Mutating a nanobody against a Burkholderia surface-adhesin E family protein

The surface covered by the binder consisted mainly of strands and loops, with a few helical residues, on a surface-adhesin E family protein from the Burkholderia cepacia complex. The binder was a nanobody, numbered here sequentially along its chain. All structures and outcomes were computed predictions, not laboratory measurements.

Target sequence: MSLLSMACLAEGQELFQLSNSGQQQRYLDVDSVKRLEDEQVDFAIRQISSRGYRPATASERVAISATEYVVDCRRNRWKSVKIRYITDEGKDVGHADVPAPDRTWNDIAPGGELETVRNKLCATG

Starting nanobody: QVQLQESGGGLVQAGGSLRLSCAASERTSGFSGFGWFRQGPGKEREFAAAIGVIDSSTYYADSVKGRFTISRDNDKNTVYLQMNSLKPDDTAVYYCAATSWENHPLYDDAEEYDYWGQGTQVTVSS

Structure prediction before any mutation:
């Protein structure tokens, strides 16, 4: 464990762990969940990588990204919307919007993280 | 389940060009990134190029920067590697790789890629 993880998670976050490969940890950001019309839900997944990198749209090396997704609970599909890049101190240093041609729906794969998120967030019973 | 198939390899003279294609069995927007790796005779596999799906960022090894261009066409489920100004040192088997949306690729690290193609041979003669 490192101070990096604590700093990056400081601001008002309730996180649900999705995976931990040792190199990367992925969490559903529970506080990011917004319910939309048409049985859709908007949320962020945070990824913490043990190795820093510099995306083209970030001004500094980062170890954390937050990717925004929408899940369509009715049709069992997902799309990505944008990604934000965050330093180990919690500073937002870049972002990218998913280009319009790529904002298309994808089926939720069995056994994947989005199936887990759908099951957690799309409970209607 | 996910399948990647490279094509477009072959024999080319130094200074020539080739375009490699990687056909994915699913839409490319269903992945978080794609990479091209290559393995020359008697060498370890090395990174050549990568593209992030979400942010459309591209990354290149220094040895190919300025000569190679990676791109993708979501409608055709295909990733491309345009290779220009080819040199004998570019001779290698070229592999397409993809990572599931569950990983953000550390673009130059082969261990971050979940799916791999069979490879296509590129041979550059002097």
């Amino acid at each position: 464990m490192s101070l990096l993880s604590m700093a990056c998670l400081a601001e008002g976050q309730e996180l649900f762990q999705l995976s931990n490969s040792g190199q990367q940890q992925r969490y559903l950001d529970v506080d990011s969940v917004k319910r939309l019309e048409d049985e859709q839900v908007d949320f962020a997944i945070r990824q913490i990588s043990s190795r820093g990198y510099r995306p083209a749209t970030a001004s500094e090396r980062v170890a954390i990204s937050a990717t925004e997704y929408v899940v369509d609970c009715r049709r069992n599909r997902w799309k990505s919307v944008k990604i934000r890049y965050i330093t180990d101190e919690g500073k937002d240093v870049g972002h990218a919007d998913v280009p319009a041609p790529d904002r298309t729906w994808n089926d939720i794969a069995p056994g994947g993280e989005l199936e887990t998120v759908r099951n957690k967030l799309c409970a209607t019973g | 389940q996910v399948q990647l198939q490279e094509s477009g390899g072959g024999l080319v003279q130094a200074g020539g060009s080739l375009r490699l294609s990687c056909a994915a069995s699913e839409r490319t927007s269903g992945f978080s990134g794609f990479g091209w790796f290559r393995q020359g005779p008697g060498k370890e596999r090395e990174f050549a190029a990568a593209i992030g799906v979400i942010d459309s960022s591209t990354y290149y090894a220094d040895s190919v920067k300025g000569r190679f261009t990676i791109s993708r066409d979501n409608d055709k489920n295909t990733v491309y590697l345009q290779m220009n100004s080819l040199k004998p040192d570019d001779t290698a088997v070229y592999y397409c790789a993809a990572t599931s949306w569950e990983n953000h690729p550390l673009y130059d690290d082969a261990e971050e890629y979940d799916y791999w193609g069979q490879g296509t041979q590129v041979t550059v003669s002097s």

At the start, the nanobody's CDR1 loop hydrogen-bonded to target Thr104, CDR2 met target Ile83, Tyr85 and Val98, and CDR3 reached target Gln24, Arg51, Tyr53 and Glu113. Framework Arg72 formed a salt bridge with target Asp102.

1. Mutating Leu106 to Tyr and Asp109 to Glu in CDR3 gave a design superior to the start by the score. Leucine had only grazed the target, whereas tyrosine lay against target Gln23, Ser49 and Arg51 and hydrogen-bonded to the backbone of Ser50 and Arg51. The longer Glu109 formed a salt bridge with target Arg51, where aspartate had made no steady contact. Both mutations were kept.

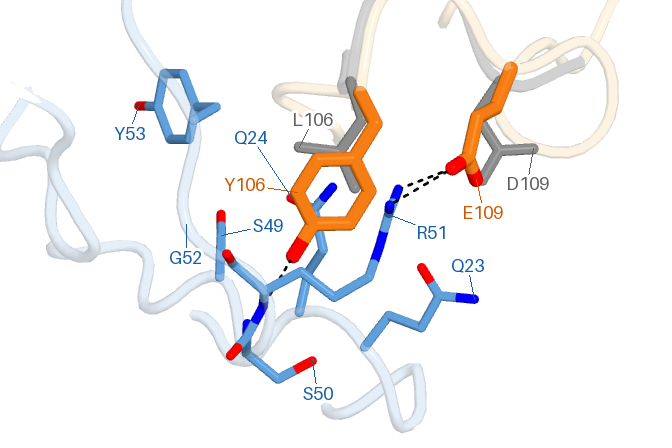
Leu106 to Tyr and Asp109 to Glu near target Ser49 and Arg51, with old side chains gray, new ones orange and target residues blue. Throughout, dashed lines are the polar contacts of just the one model drawn; the description keeps to bonds found in a majority of the models.

2. Ile54 to Asn, in CDR2, was far inferior to the best design so far. Isoleucine had rested against target Ser80, Ile83 and Val98, and the variant could not be placed reliably. A polar amide probably suited this largely nonpolar patch poorly.

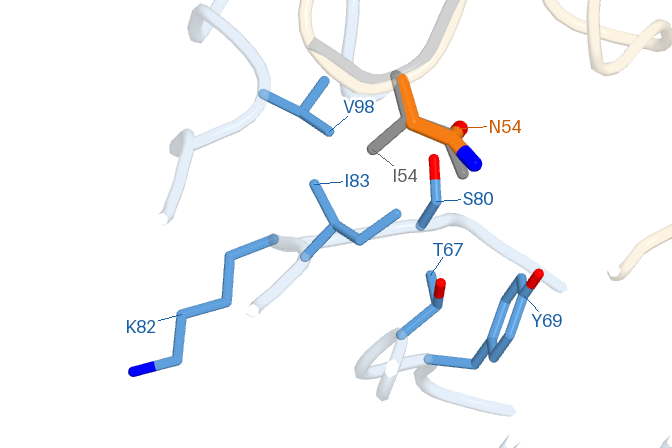
Ile54 to Asn, overlaid on the earlier pose, near target Ser80, Ile83 and Val98.

3. Tyr106 to Ile proved inferior by the score. The variant's pose was uncertain, but isoleucine lacked the ring and hydroxyl with which tyrosine had presumably engaged target Ser49 through Arg51.

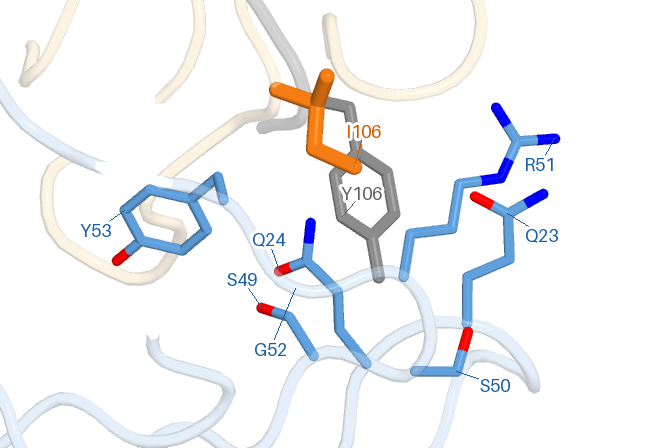
Tyr106 to Ile beside target Ser49, Ser50 and Arg51.

4. His104 to Met and Pro105 to Glu, made together in CDR3, were inferior by the score. Histidine had leaned on target Gln47 and Tyr53, its backbone hydrogen-bonding to Gln24 and Gln47, while proline had only brushed target Gln24. No dependable pose emerged, and neither mutation could be blamed alone.

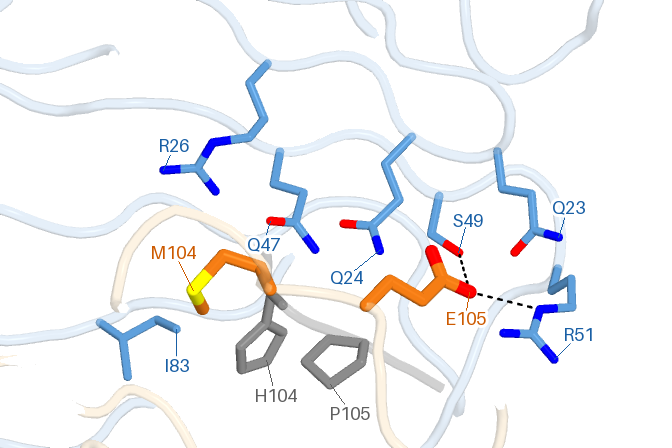
His104 to Met and Pro105 to Glu near target Gln24 and Gln47.

5. With Glu102 to Leu in CDR3, the design was superior by the score and became the best design so far. Glutamate had made hydrogen bonds but held its negative charge close to target Glu113. Leucine nestled against target Tyr69, Glu113 and Leu114, although binder Trp101 lost its packing on the last two. Relief of repulsion and a better nonpolar fit probably both helped.

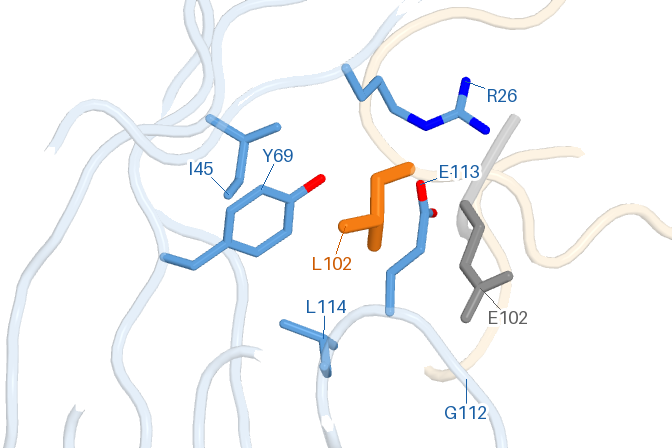
Glu102 to Leu among target Tyr69, Glu113 and Leu114.

6. The CDR3 pair Asn103 to Lys and Glu112 to Asp was far inferior by the score. Asparagine had hydrogen-bonded to target Ser65, Thr67, Tyr69 and the backbone of Ile45; lysine merely lay against target Arg26. Binder residue 112 kept its hydrogen bond to target Gln24. The lost network was a plausible cause, but the mutations were not separated.

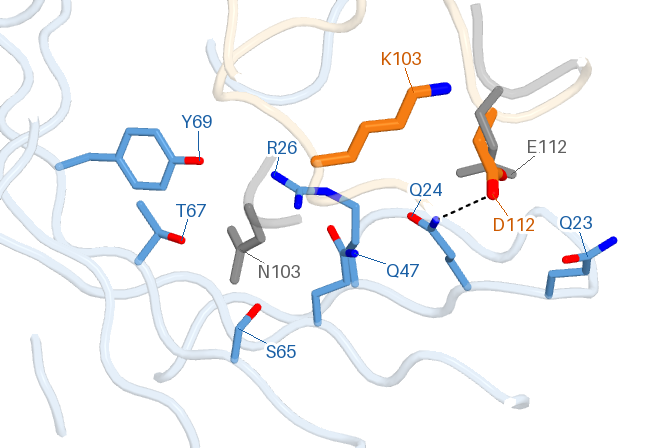
Asn103 to Lys and Glu112 to Asp near target Gln24, Arg26 and Thr67.

7. Leu102 to Phe yielded a design inferior to the best design so far. The ring settled against target Arg26, giving up leucine's contacts with target Tyr69, Glu113 and Leu114. Shape, as well as hydrophobicity, seemed to matter here.

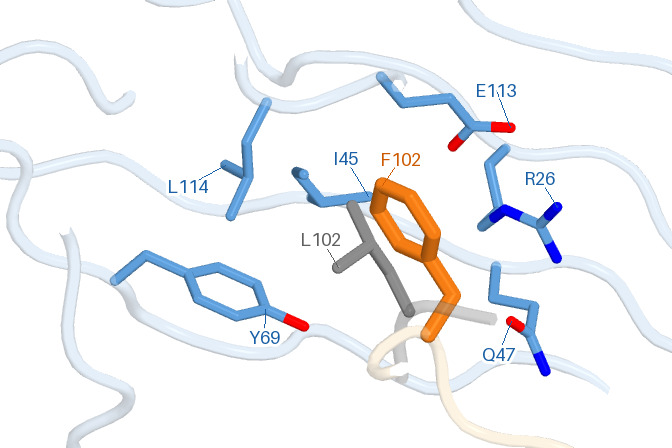
Leu102 to Phe near target Arg26, Tyr69 and Leu114.

8. By the score, Asn103 to Glu was inferior. Glutamate gained a salt bridge with target Arg26 and touched Ile83, but asparagine's hydrogen bonds to the target strands disappeared. Since neither charged replacement preserved them, a small neutral amide appeared to fit better.

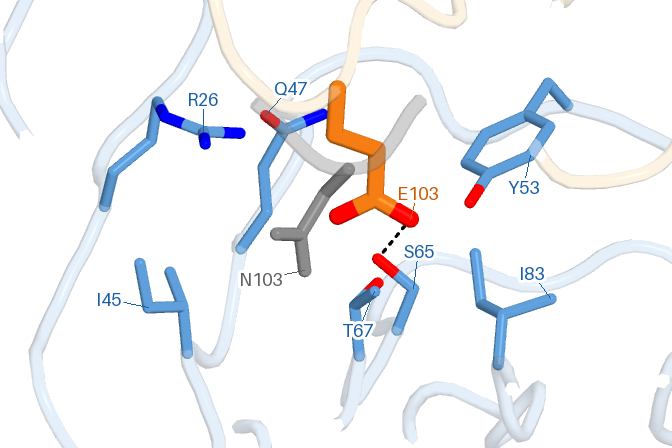
Asn103 to Glu near target Arg26, Thr67 and Ile83.

9. In CDR1, Gly30 to Val came out inferior by the score. Glycine's backbone hydrogen bond to target Asn106 gave way to packing against the same residue. The branched side chain may have hindered the backbone geometry needed for that bond.

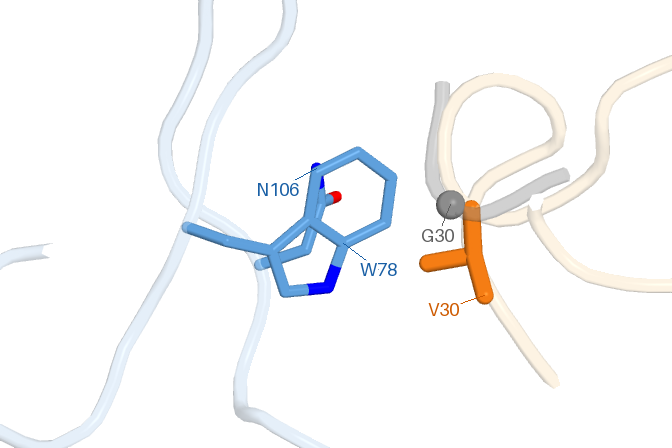
Gly30 to Val with target Trp78 and Asn106.

10. Changing Tyr106 to Pro made the design inferior by the score. Tyrosine had covered target Gln24, Ser49, Arg51 and Tyr53 and hydrogen-bonded to the backbone from Ser50 to Gly52. Proline, short and unable to donate a hydrogen bond, only skimmed this surface, which probably explained the decline.

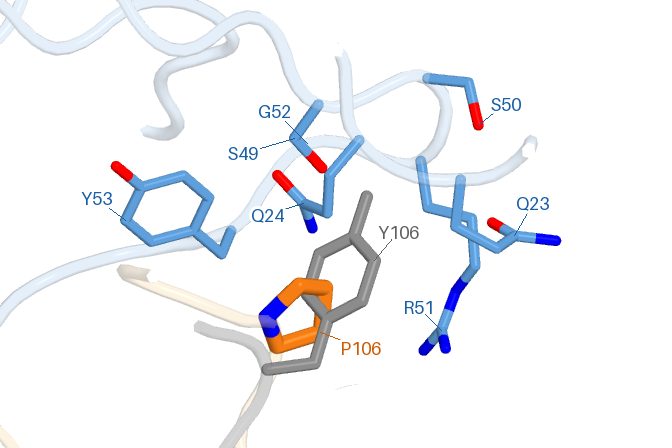
Tyr106 to Pro beside target Ser49 through Tyr53.

11. Ser29 to Glu in CDR1, combined with Tyr59 to Phe in CDR2, was far inferior by the score. Serine had hydrogen-bonded to target Thr104 and Asn106, and tyrosine had rested on target Pro55. Each mutation removed a hydroxyl, but without a trustworthy pose the cause remained open.

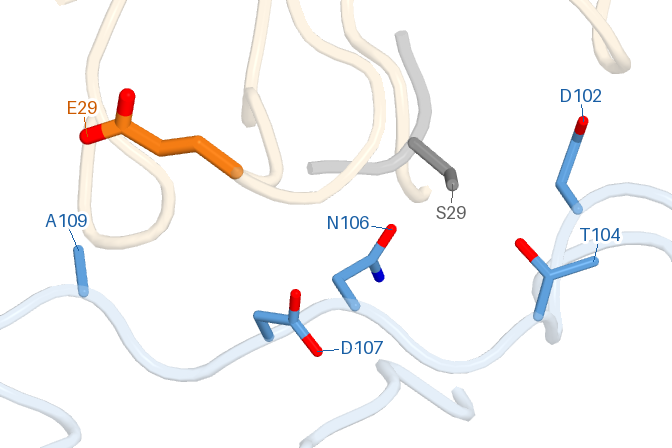
Ser29 to Glu, overlaid on the earlier pose, near target Thr104 and Asn106.

12. Trp101 to Pro, in CDR3, was superior by the score and was carried forward. The bulky tryptophan had been making only a glancing contact with target Arg26. Proline fitted against target Trp78 and Leu114, and its backbone hydrogen-bonded to target Tyr69. Its compact ring may also have steadied the loop.

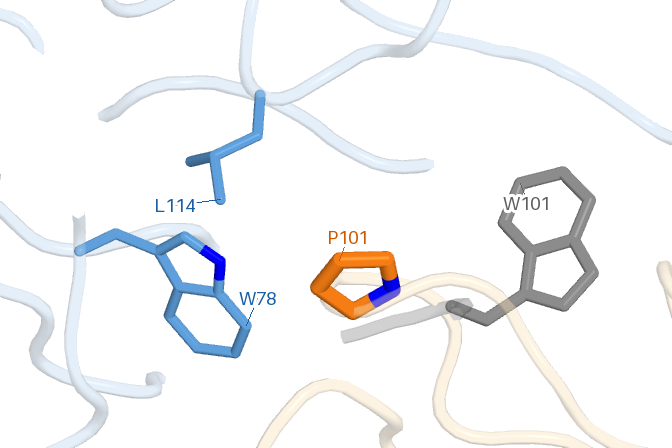
Trp101 to Pro near target Trp78 and Leu114, with the old binder overlaid on the new pose.

13. His104 to Val left the score essentially unchanged and was not adopted. The backbone hydrogen bond to target Gln47 survived, while packing against target Tyr53 was lost, as was binder Pro101's bond to target Tyr69. Position 104 seemed to depend more on its backbone than on the histidine ring.

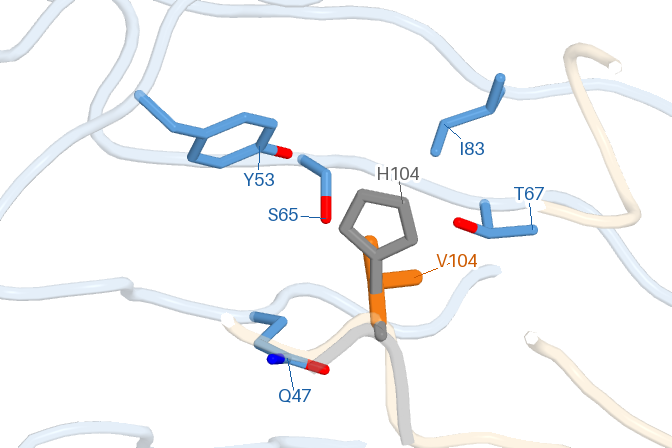
His104 to Val near target Gln47 and Tyr53.

14. Pro105 to Gly gave a design superior by the score, which was retained. Neither residue made more than a faint contact with the target. Elsewhere, binder Ile54, Asp55 and Ser57 gained contacts with target Val98, Thr57 and Pro55, respectively. Local contacts did not explain the gain, though a more flexible CDR3 might have let CDR2 settle closer.

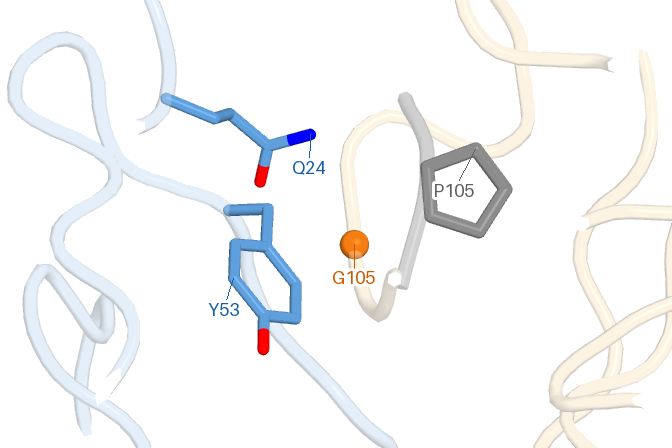
Pro105 to Gly near target Gln24 and Tyr53.

15. Returning Glu109 to Asp scored about level with the best design so far, and glutamate stayed. A hydrogen bond to target Gln23 replaced the salt bridge with target Arg51. That bridge thus appeared dispensable, suggesting that Tyr106 had supplied most of the first trial's gain.

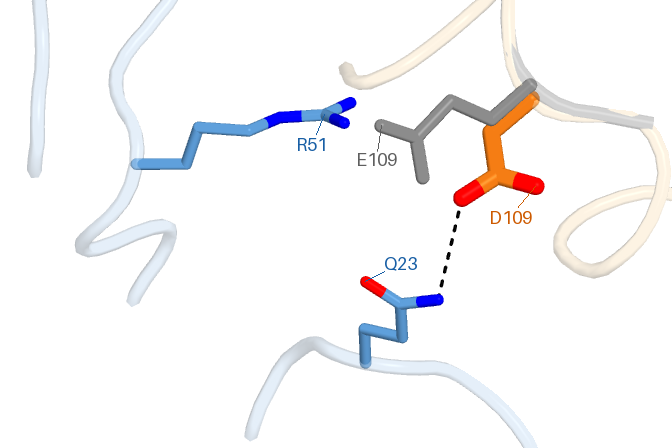
Glu109 to Asp with target Gln23 and Arg51.

16. Together, Pro101 to Gln and Glu112 to Asp were far inferior by the score. Both positions kept their contacts, which therefore did not explain the result. Elsewhere, binder Asp55, Leu102 and Asn103 lost contacts with target Thr57, Ile45 and Gln24, respectively. The shorter Asp112 had also featured in trial 6, making it suspect, but it was never tested alone.

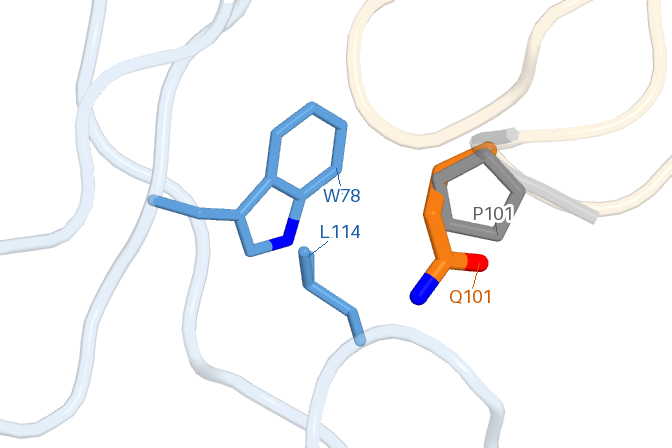
Pro101 to Gln beside target Trp78 and Leu114.

The best design overall came from trial 14 and carried Trp101 to Pro, Glu102 to Leu, Pro105 to Gly, Leu106 to Tyr and Asp109 to Glu, all in CDR3. It was far superior to the start by the score, and its interface was predicted with confidence.

Final nanobody: QVQLQESGGGLVQAGGSLRLSCAASERTSGFSGFGWFRQGPGKEREFAAAIGVIDSSTYYADSVKGRFTISRDNDKNTVYLQMNSLKPDDTAVYYCAATSPLNHGYYDEAEEYDYWGQGTQVTVSS

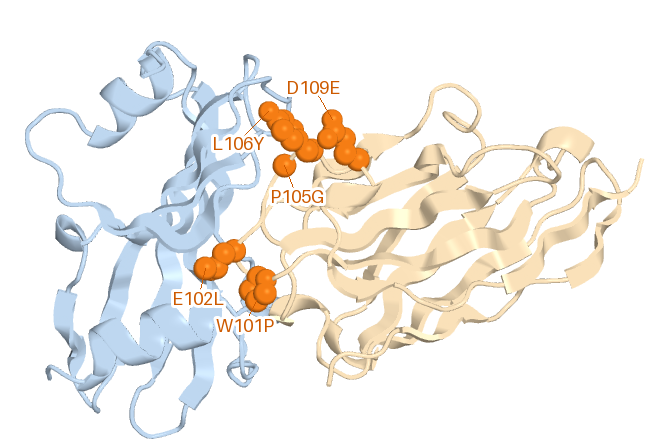
The final complex, with the target pale blue, the binder pale orange and side chains differing from the start as orange spheres.

Against this target, the predictions favored a CDR3 with compact nonpolar residues, Pro101 and Leu102, on the patch formed by target Tyr69, Trp78 and Leu114. They also favored a neutral, hydrogen-bonding Asn103, whose final partners were target Gln24, Arg26 and Gln47, a flexible Gly105, and an aromatic, hydroxyl-bearing Tyr106 along target Ser49 to Tyr53. Outside CDR3, they preferred hydrophobic Ile54 and small Gly30. Binder position 104 tolerated valine and 109 took either acid, while the case for keeping Ser29, Tyr59 and Glu112 rested only on paired mutations. The predictions disfavored an acid or a bulky ring at binder position 102, charge at 103, a polar amide at 54, branching at 30 and aliphatic side chains at 106.